The target was a nitrilase-related carbon-nitrogen hydrolase from Enterobacter hormaechei.

Target sequence, possibly a single domain of the protein: MSRWTIAAAQYAPRHNCVDEHVKHHLHFIAEAASHGCDLVVFPELSLTGPGGTTLPPPPDDLQLAPLLHAAQSRFITVIAGITLQQQKGLALFTPNLSTIWHSTQCNGAGDKPGNDRLTIVD

Starting nanobody, numbered sequentially along the chain: EVQLVESGGGLVQPGGSLRLSCAASGVTSSNNIMGWFRQAPGKGREFVATHLLIFGFYRTNYADSVKGRFTISRDNAGNSVYLQMNSLRAEDTAVYYCLFIEIFIGSTVRIYDYWGQGTQVTVSS

Modelled complex:
Amino acid sequence: MSRWTIAAAQYAPRHNCVDEHVKHHLHFIAEAASHGCDLVVFPELSLTGPGGTTLPPPPDDLQLAPLLHAAQSRFITVIAGITLQQQKGLALFTPNLSTIWHSTQCNGAGDKPGNDRLTIVD
Amino acid sequence: EVQLVESGGGLVQPGGSLRLSCAASGVTSSNNIMGWFRQAPGKGREFVATHLLIFGFYRTNYADSVKGRFTISRDNAGNSVYLQMNSLRAEDTAVYYCLFIEIFIGSTVRIYDYWGQGTQVTVSS
């Protein structure tokens, strides 16, 4: 019997190192998949970090390829925060091998403490 | 605060059809999941269908028991969800609950769920 289970990753990105952030995301994705989650959602700018006085440049597709492979191999949908041409955006990685880049305005959510954790919503 | 209004339940013969509706008001997030769960007498609440909407992208999922018979959809504004139930069987008899999940993606991820009051679907000859 199918379930629809969501993981919220409370991840505080470090400063502007996409490759390191990708490694952290892979760990959260594996953990969410081990709990049978269908979706894992990361905060805004989780992959590219906050930047300095300007937003970081959009990440290279090659840097993100491991996330697409993880979504495929573990059959889980991933939503992660990136930058898109000087604005905040979302990257989607699905088991169907589609990566969708969107420009988005993040709605003002209250900050939580910067502790890494995984929250599962069933 | 999100409010959900369900409608469309009723009594139907096996093989018949029903269309459930759920209208959400007070929605502030453009990223959300709407869907349906059901609860038969003496059983736990079980997943039926979901419709994920993330900034123009959507994805539907169905329980295996309803694939090919039930279809979930939204209106153009995205604030109402529908469940078209075809080829109904006695095992589909249950109270059907609308689910709405707001997803706020900021410096943290915040997820809030809301449930409707339930609408009875009875499949009987």

All structures and binding outcomes here were computed, and none was checked by experiment.

For the binder carrying I101→K in CDR3, association with the target was predicted to be favored over the starting design. The isoleucine had only grazed target I6, while the lysine reached loosely toward target W4, I6, V121 and D122. Binder L52 and R59 also settled against target W4 as binder F47 left it. A long, positively charged side chain may suit a spot where hydrophobic residues border an acidic chain end. This candidate became the working design.

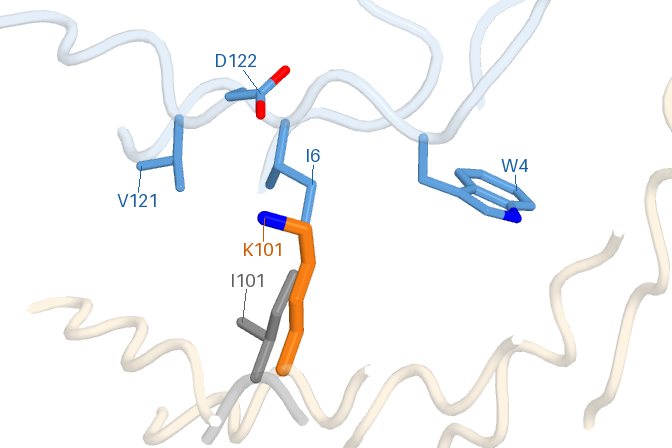
I101→K near target W4, I6, V121 and D122, with the old side chain gray, the new one orange and the target's residues blue. Only one of the repeated predictions is pictured each time, with dashes for its possible hydrogen bonds; the text counts only contacts that most of the models share.

If I54→V in CDR2 went ahead, the working design would be matched as a binder, according to the prediction. Both side chains rested against target I79, so the lost methyl group appeared dispensable. Binder N61 gained contact with target W4, and binder K101 hydrogen-bonded to the backbone of target D122, without a net benefit. The swap was not kept.

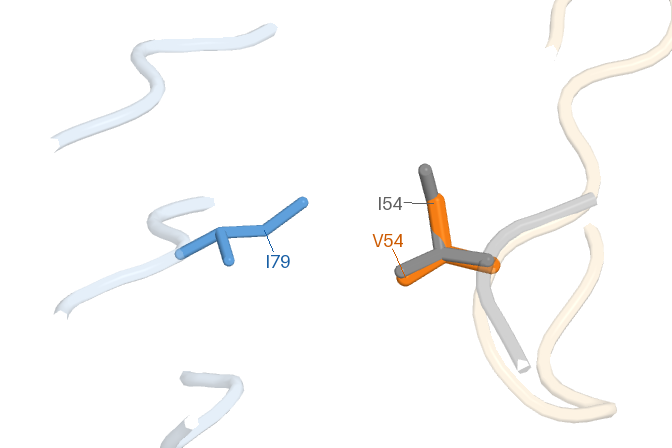
I54→V beside target I79.

Due to T108→G in CDR3, the modelled interaction was undermined. The threonine had lightly touched target Q10 and P43, and the glycine added only glancing contacts with target G110, D111 and P113. These contacts did little to explain the loss, though glycine may have left the loop too flexible. T108 stayed.

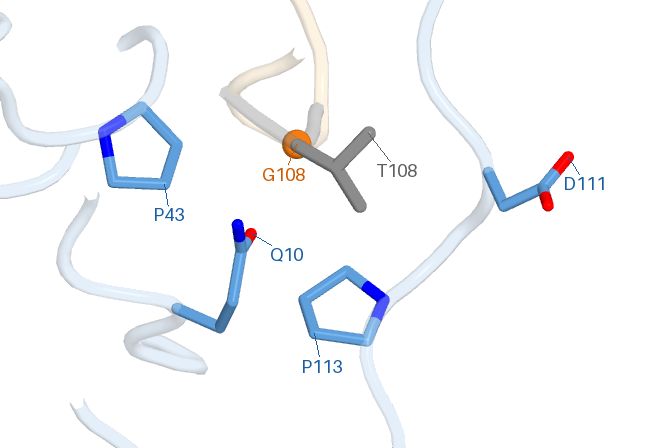
T108→G with target Q10, P43, D111 and P113.

For the binder carrying L52→P in CDR2, predicted association was strongly disfavored relative to the working design. The leucine had lain against target W4, but the proline candidate could not be placed reliably on the target. Proline shortens the hydrophobic reach, restricts the backbone and removes its amide hydrogen, any of which could have unsettled CDR2. L52 was retained.

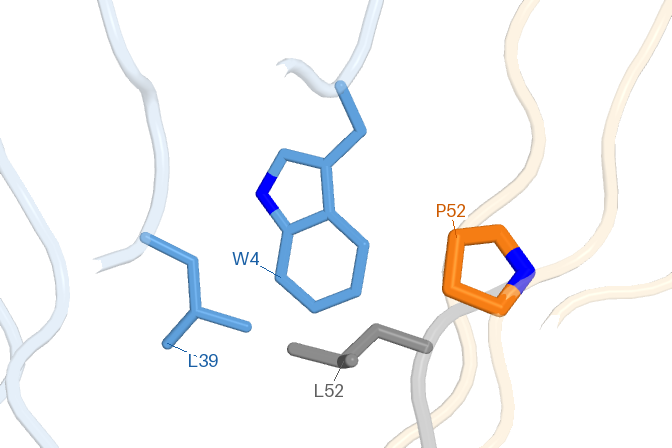
L52→P near target W4 and L39.

If V109→Y in CDR3 went ahead, the working design was expected to be by far the better binder. The valine had nestled among target A8, V41, F42 and P43, with its backbone hydrogen-bonded to target Q10. With tyrosine, no dependable binding arrangement emerged. The likely reason was that this hydrophobic hollow had no room for an aromatic ring, and the swap was dropped.

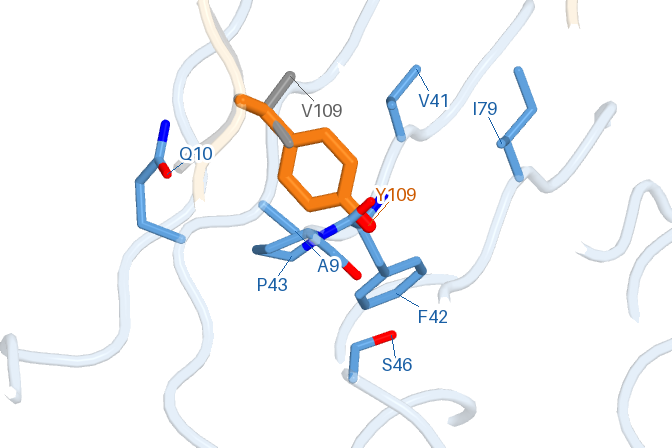
V109→Y laid onto the earlier design's pose, among target A9, Q10, V41, F42 and P43.

Due to G106→H in CDR3, the predicted interaction was severely undermined. The glycine had formed a backbone-to-backbone hydrogen bond with target E44, whereas the histidine candidate's position on the target was uncertain. So close an approach of the two main chains may leave no space for a side chain, or may need backbone angles that favor glycine. G106 remained.

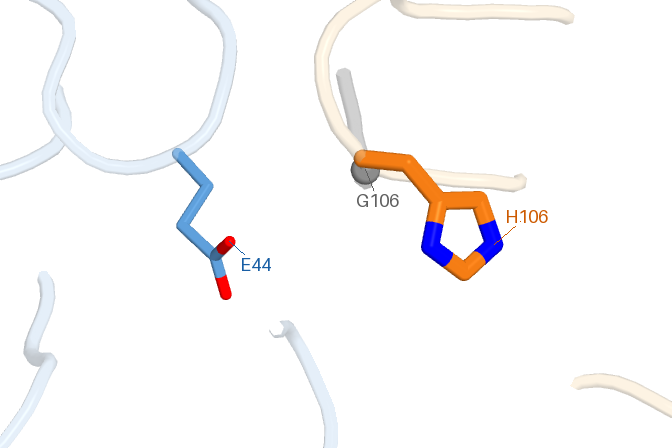
G106→H next to target E44.

For the binder carrying I103→L in CDR3, computed association was disfavored relative to the working design. A faint contact with target I6 gave way to an equally faint one with target V41, and binder F55 gained a backbone hydrogen bond to target H102. The contacts gave no clear cause, although isoleucine's branching next to the backbone may have helped shape the loop. The swap was set aside.

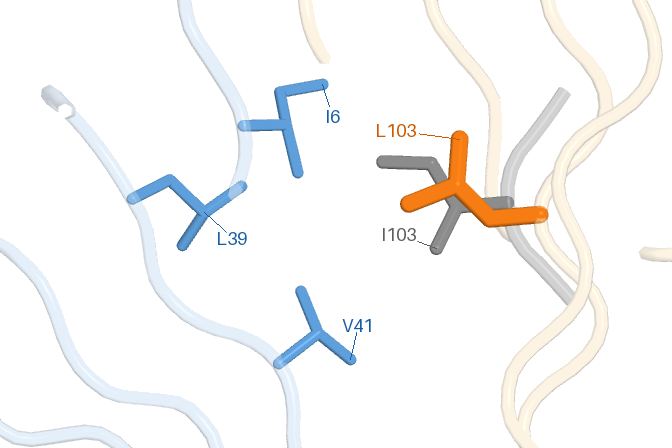
I103→L with target I6, L39 and V41.

If T50→I in CDR2 went ahead, the working design was predicted to be matched as a binder. The threonine had both pressed against target W4 and hydrogen-bonded to it, and isoleucine kept only the nonpolar contact. Binder F47 returned to target W4 and formed a backbone hydrogen bond with target S2, while binder K101 closed on target I6. However, binder L52 and R59 lost target W4, and binder F57 lost target T94. Gains and losses seemed to cancel, and T50 stayed.

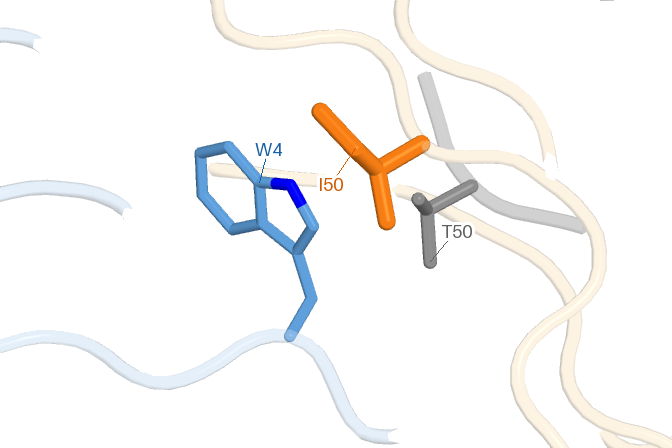
T50→I beside target W4.

Due to I105→L in CDR3, the computed interaction was badly undermined. The isoleucine had fitted against target V41, P43 and L90, yet its isomer yielded no trustworthy complex. Because the two residues share size and hydrophobicity, the result suggested that this position depended on exact side-chain shape. I105 was kept.

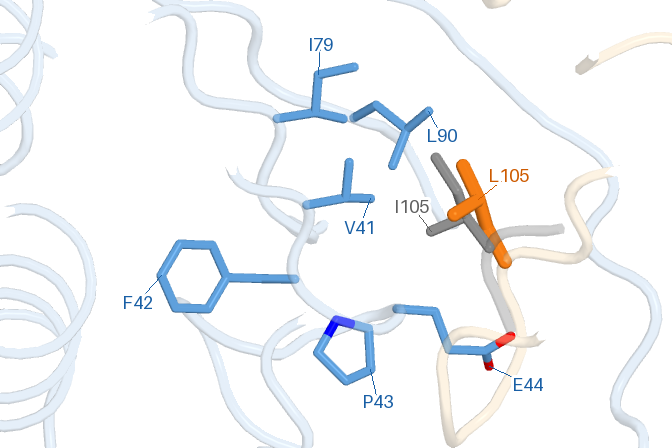
I105→L among target V41, F42, P43, I79 and L90.

For the binder carrying I111→L in CDR3, predicted association was on par with the working design. Leucine covered target I6 and V121 just as isoleucine had, and binder K101 gained contact with target I6. This patch appeared to accept a hydrophobic side chain with either branching pattern. The working design did not change.

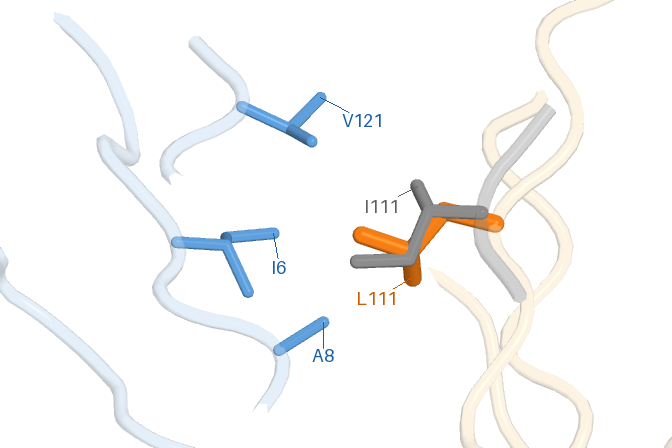
I111→L with target I6, A8 and V121.

If V109→L in CDR3 went ahead, the working design would remain the better predicted binder. Leucine held on to target A8 but lost the valine's contacts with target V41, F42 and P43 and its backbone hydrogen bond to target Q10. The binder shifted, drawing its I105 off target P43 and its F57 off target T94, and a new salt bridge between binder R59 and target D38 did not compensate. As with tyrosine, the side chain was probably too large for the hollow, so valine stayed.

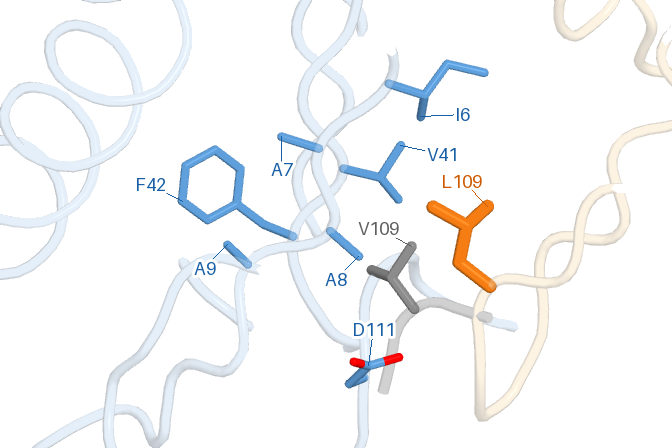
V109→L near target I6, A8, V41 and F42.

Due to I105→S in CDR3, the interaction was predicted to be greatly undermined. No reliable placement was found once a small polar residue replaced the isoleucine lying against target V41, P43 and L90. Taken with the leucine result, this implied a need for both hydrophobic bulk and isoleucine's particular shape. The swap was discarded.

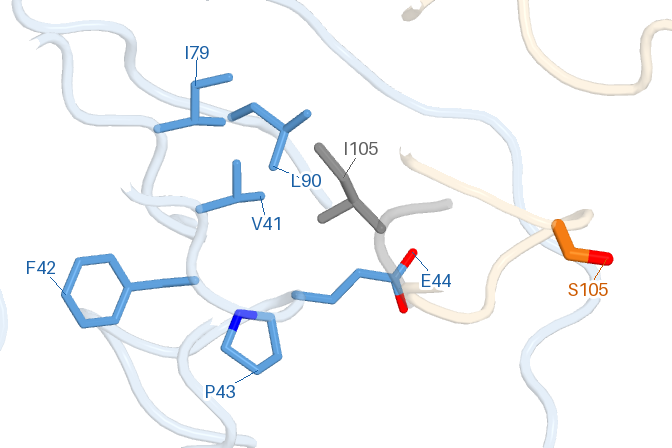
I105→S laid onto the earlier design's pose, near target V41, P43, I79 and L90.

For the binder carrying G106→S in CDR3, modelled association was heavily disfavored relative to the working design. Like histidine, serine left the binding arrangement unresolved where glycine had paired with the backbone of target E44. That even a small side chain fared so poorly pointed to a requirement for glycine itself, which was retained.

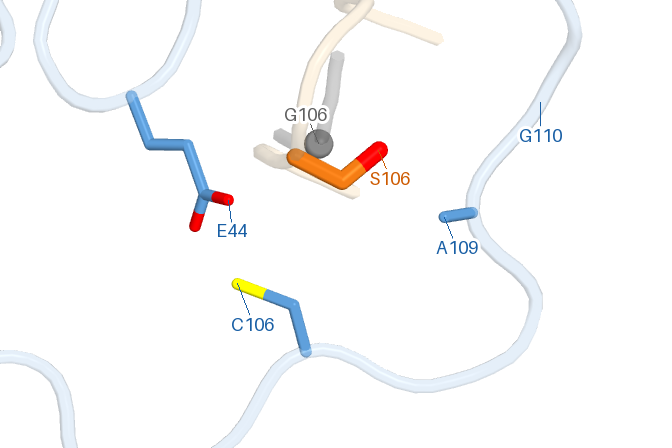
G106→S with target E44, C106, A109 and G110.

If F55→M in CDR2 went ahead, the working design was expected to be outperformed as a binder. The phenylalanine had contacted target L90, H102 and T104. Methionine gave up T104 but lay along target L90, A91, L92, W101, H102 and S103, and its backbone hydrogen-bonded to target W101. Binder T108 also came to rest on target P113. A flexible, unbranched side chain plausibly followed these target strands better than a rigid ring could. The swap joined K101 in the working design.

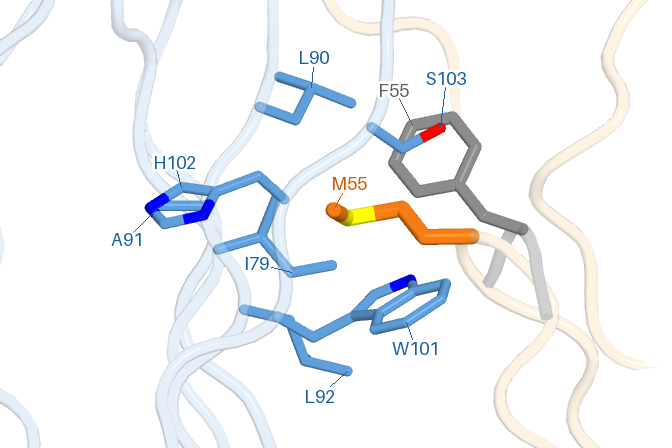
F55→M against target L90, A91, L92, W101, H102 and S103.

Due to F104→I in CDR3, the predicted interaction was reinforced. The phenylalanine had only brushed target N107, and the isoleucine only brushed target A109, so direct contacts did not account for the gain. The smaller, β-branched residue may have helped position neighboring binder I105 and G106. It was carried forward with K101 and M55.

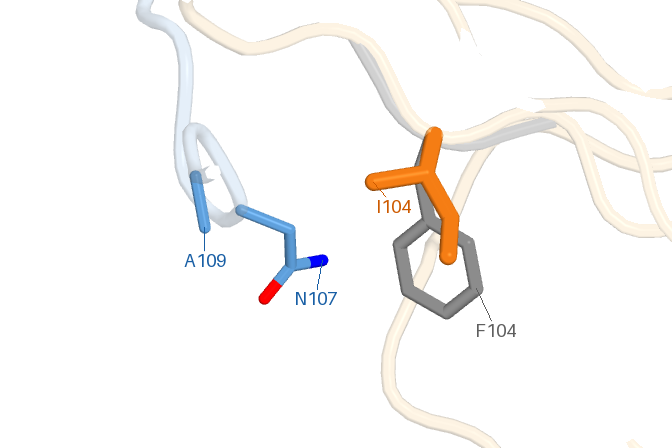
F104→I near target N107 and A109.

For the binder carrying the reversion K101→I, predicted association was disfavored relative to the working design. By now the lysine both leaned on target I6 and hydrogen-bonded to the backbone of target D122, and isoleucine preserved only the I6 contact. Binder T50 gained packing and a hydrogen bond with target W4, but binder M55 lost target H102 and binder T108 lost target P113. This agreed with the earlier swap here in suggesting that lysine's polar tip was useful, and K101 stayed.

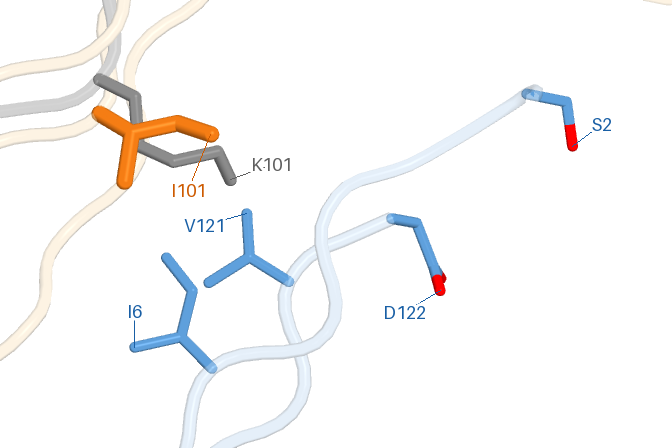
K101→I with target S2, I6, V121 and D122.

If I54→W in CDR2 went ahead, the working design would be much the better binder in the prediction. Tryptophan kept the contact with target I79 and extended to target L90, while binder I33 gained target I6 and binder N61 gained target W4. Yet neighboring binder M55 lost target A91, L92 and H102. Since valine had been tolerated, excess bulk that displaced the methionine was the likely problem. The swap was not adopted.

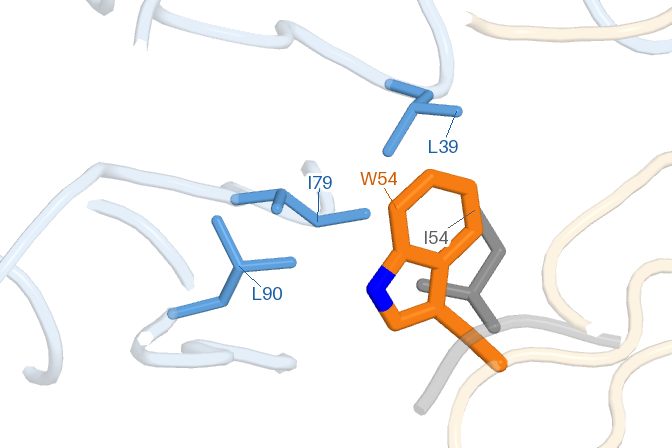
I54→W near target L39, I79 and L90.

Due to S107→G in CDR3, the computed strength of the interaction was essentially undisturbed. The serine had hydrogen-bonded through its backbone to target E44 and had also bonded to the backbones of target G110 and D111. Glycine made only light contact with those residues and with target P43, K112 and P113. The serine's bonds apparently added little overall, perhaps because water could satisfy the same groups. S107 was left in place.

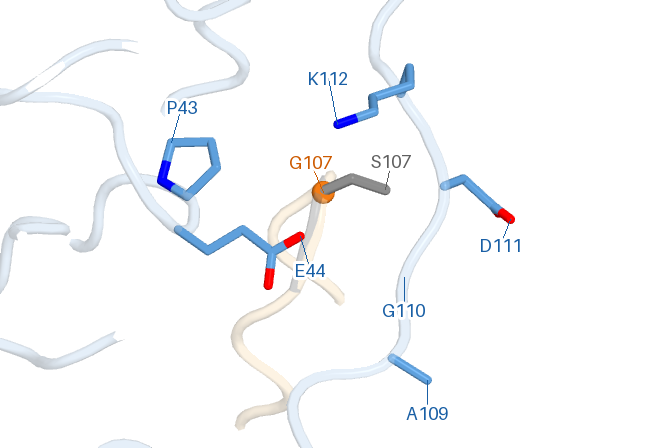
S107→G with target P43, E44, G110, D111 and K112.

The best design overall carried F55→M/I101→K/F104→I. It was predicted to bind far better than the starting design, with a confidently modelled interface.

Final sequence: EVQLVESGGGLVQPGGSLRLSCAASGVTSSNNIMGWFRQAPGKGREFVATHLLIMGFYRTNYADSVKGRFTISRDNAGNSVYLQMNSLRAEDTAVYYCLFKEIIIGSTVRIYDYWGQGTQVTVSS

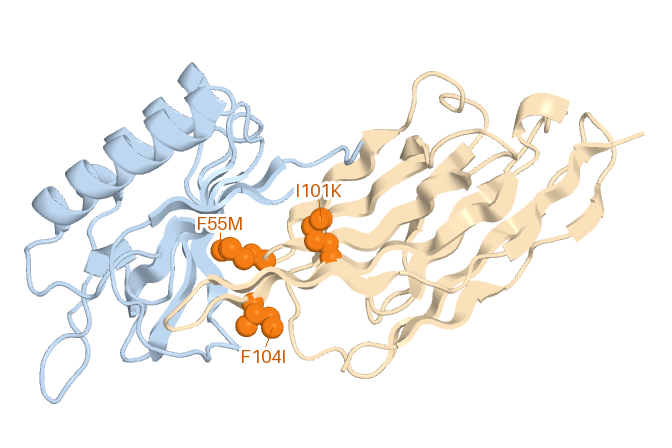
The whole final complex, with the target pale blue, the binder pale orange and the side chains that differ from the start as orange spheres.

For this target, the predictions favored a closely fitted CDR3: isoleucine at binder position 105 against target V41, P43 and L90, glycine at 106 against the backbone of target E44, and valine at 109 among target A8, V41, F42 and P43. Around that core, they preferred isoleucine at binder positions 103 and 104, threonine over glycine at 108, and lysine at 101 to reach target I6 and D122. In CDR2, they favored leucine at 52 against target W4, a modest aliphatic residue at 54 against target I79, and flexible methionine at 55 along target L90–L92 and W101–S103. Binder positions 50, 107 and 111 tolerated the swaps tried. The changes to avoid, by these predictions, were added bulk at binder 54 or 109, a side chain at 106, proline at 52, and even a conservative replacement of I105.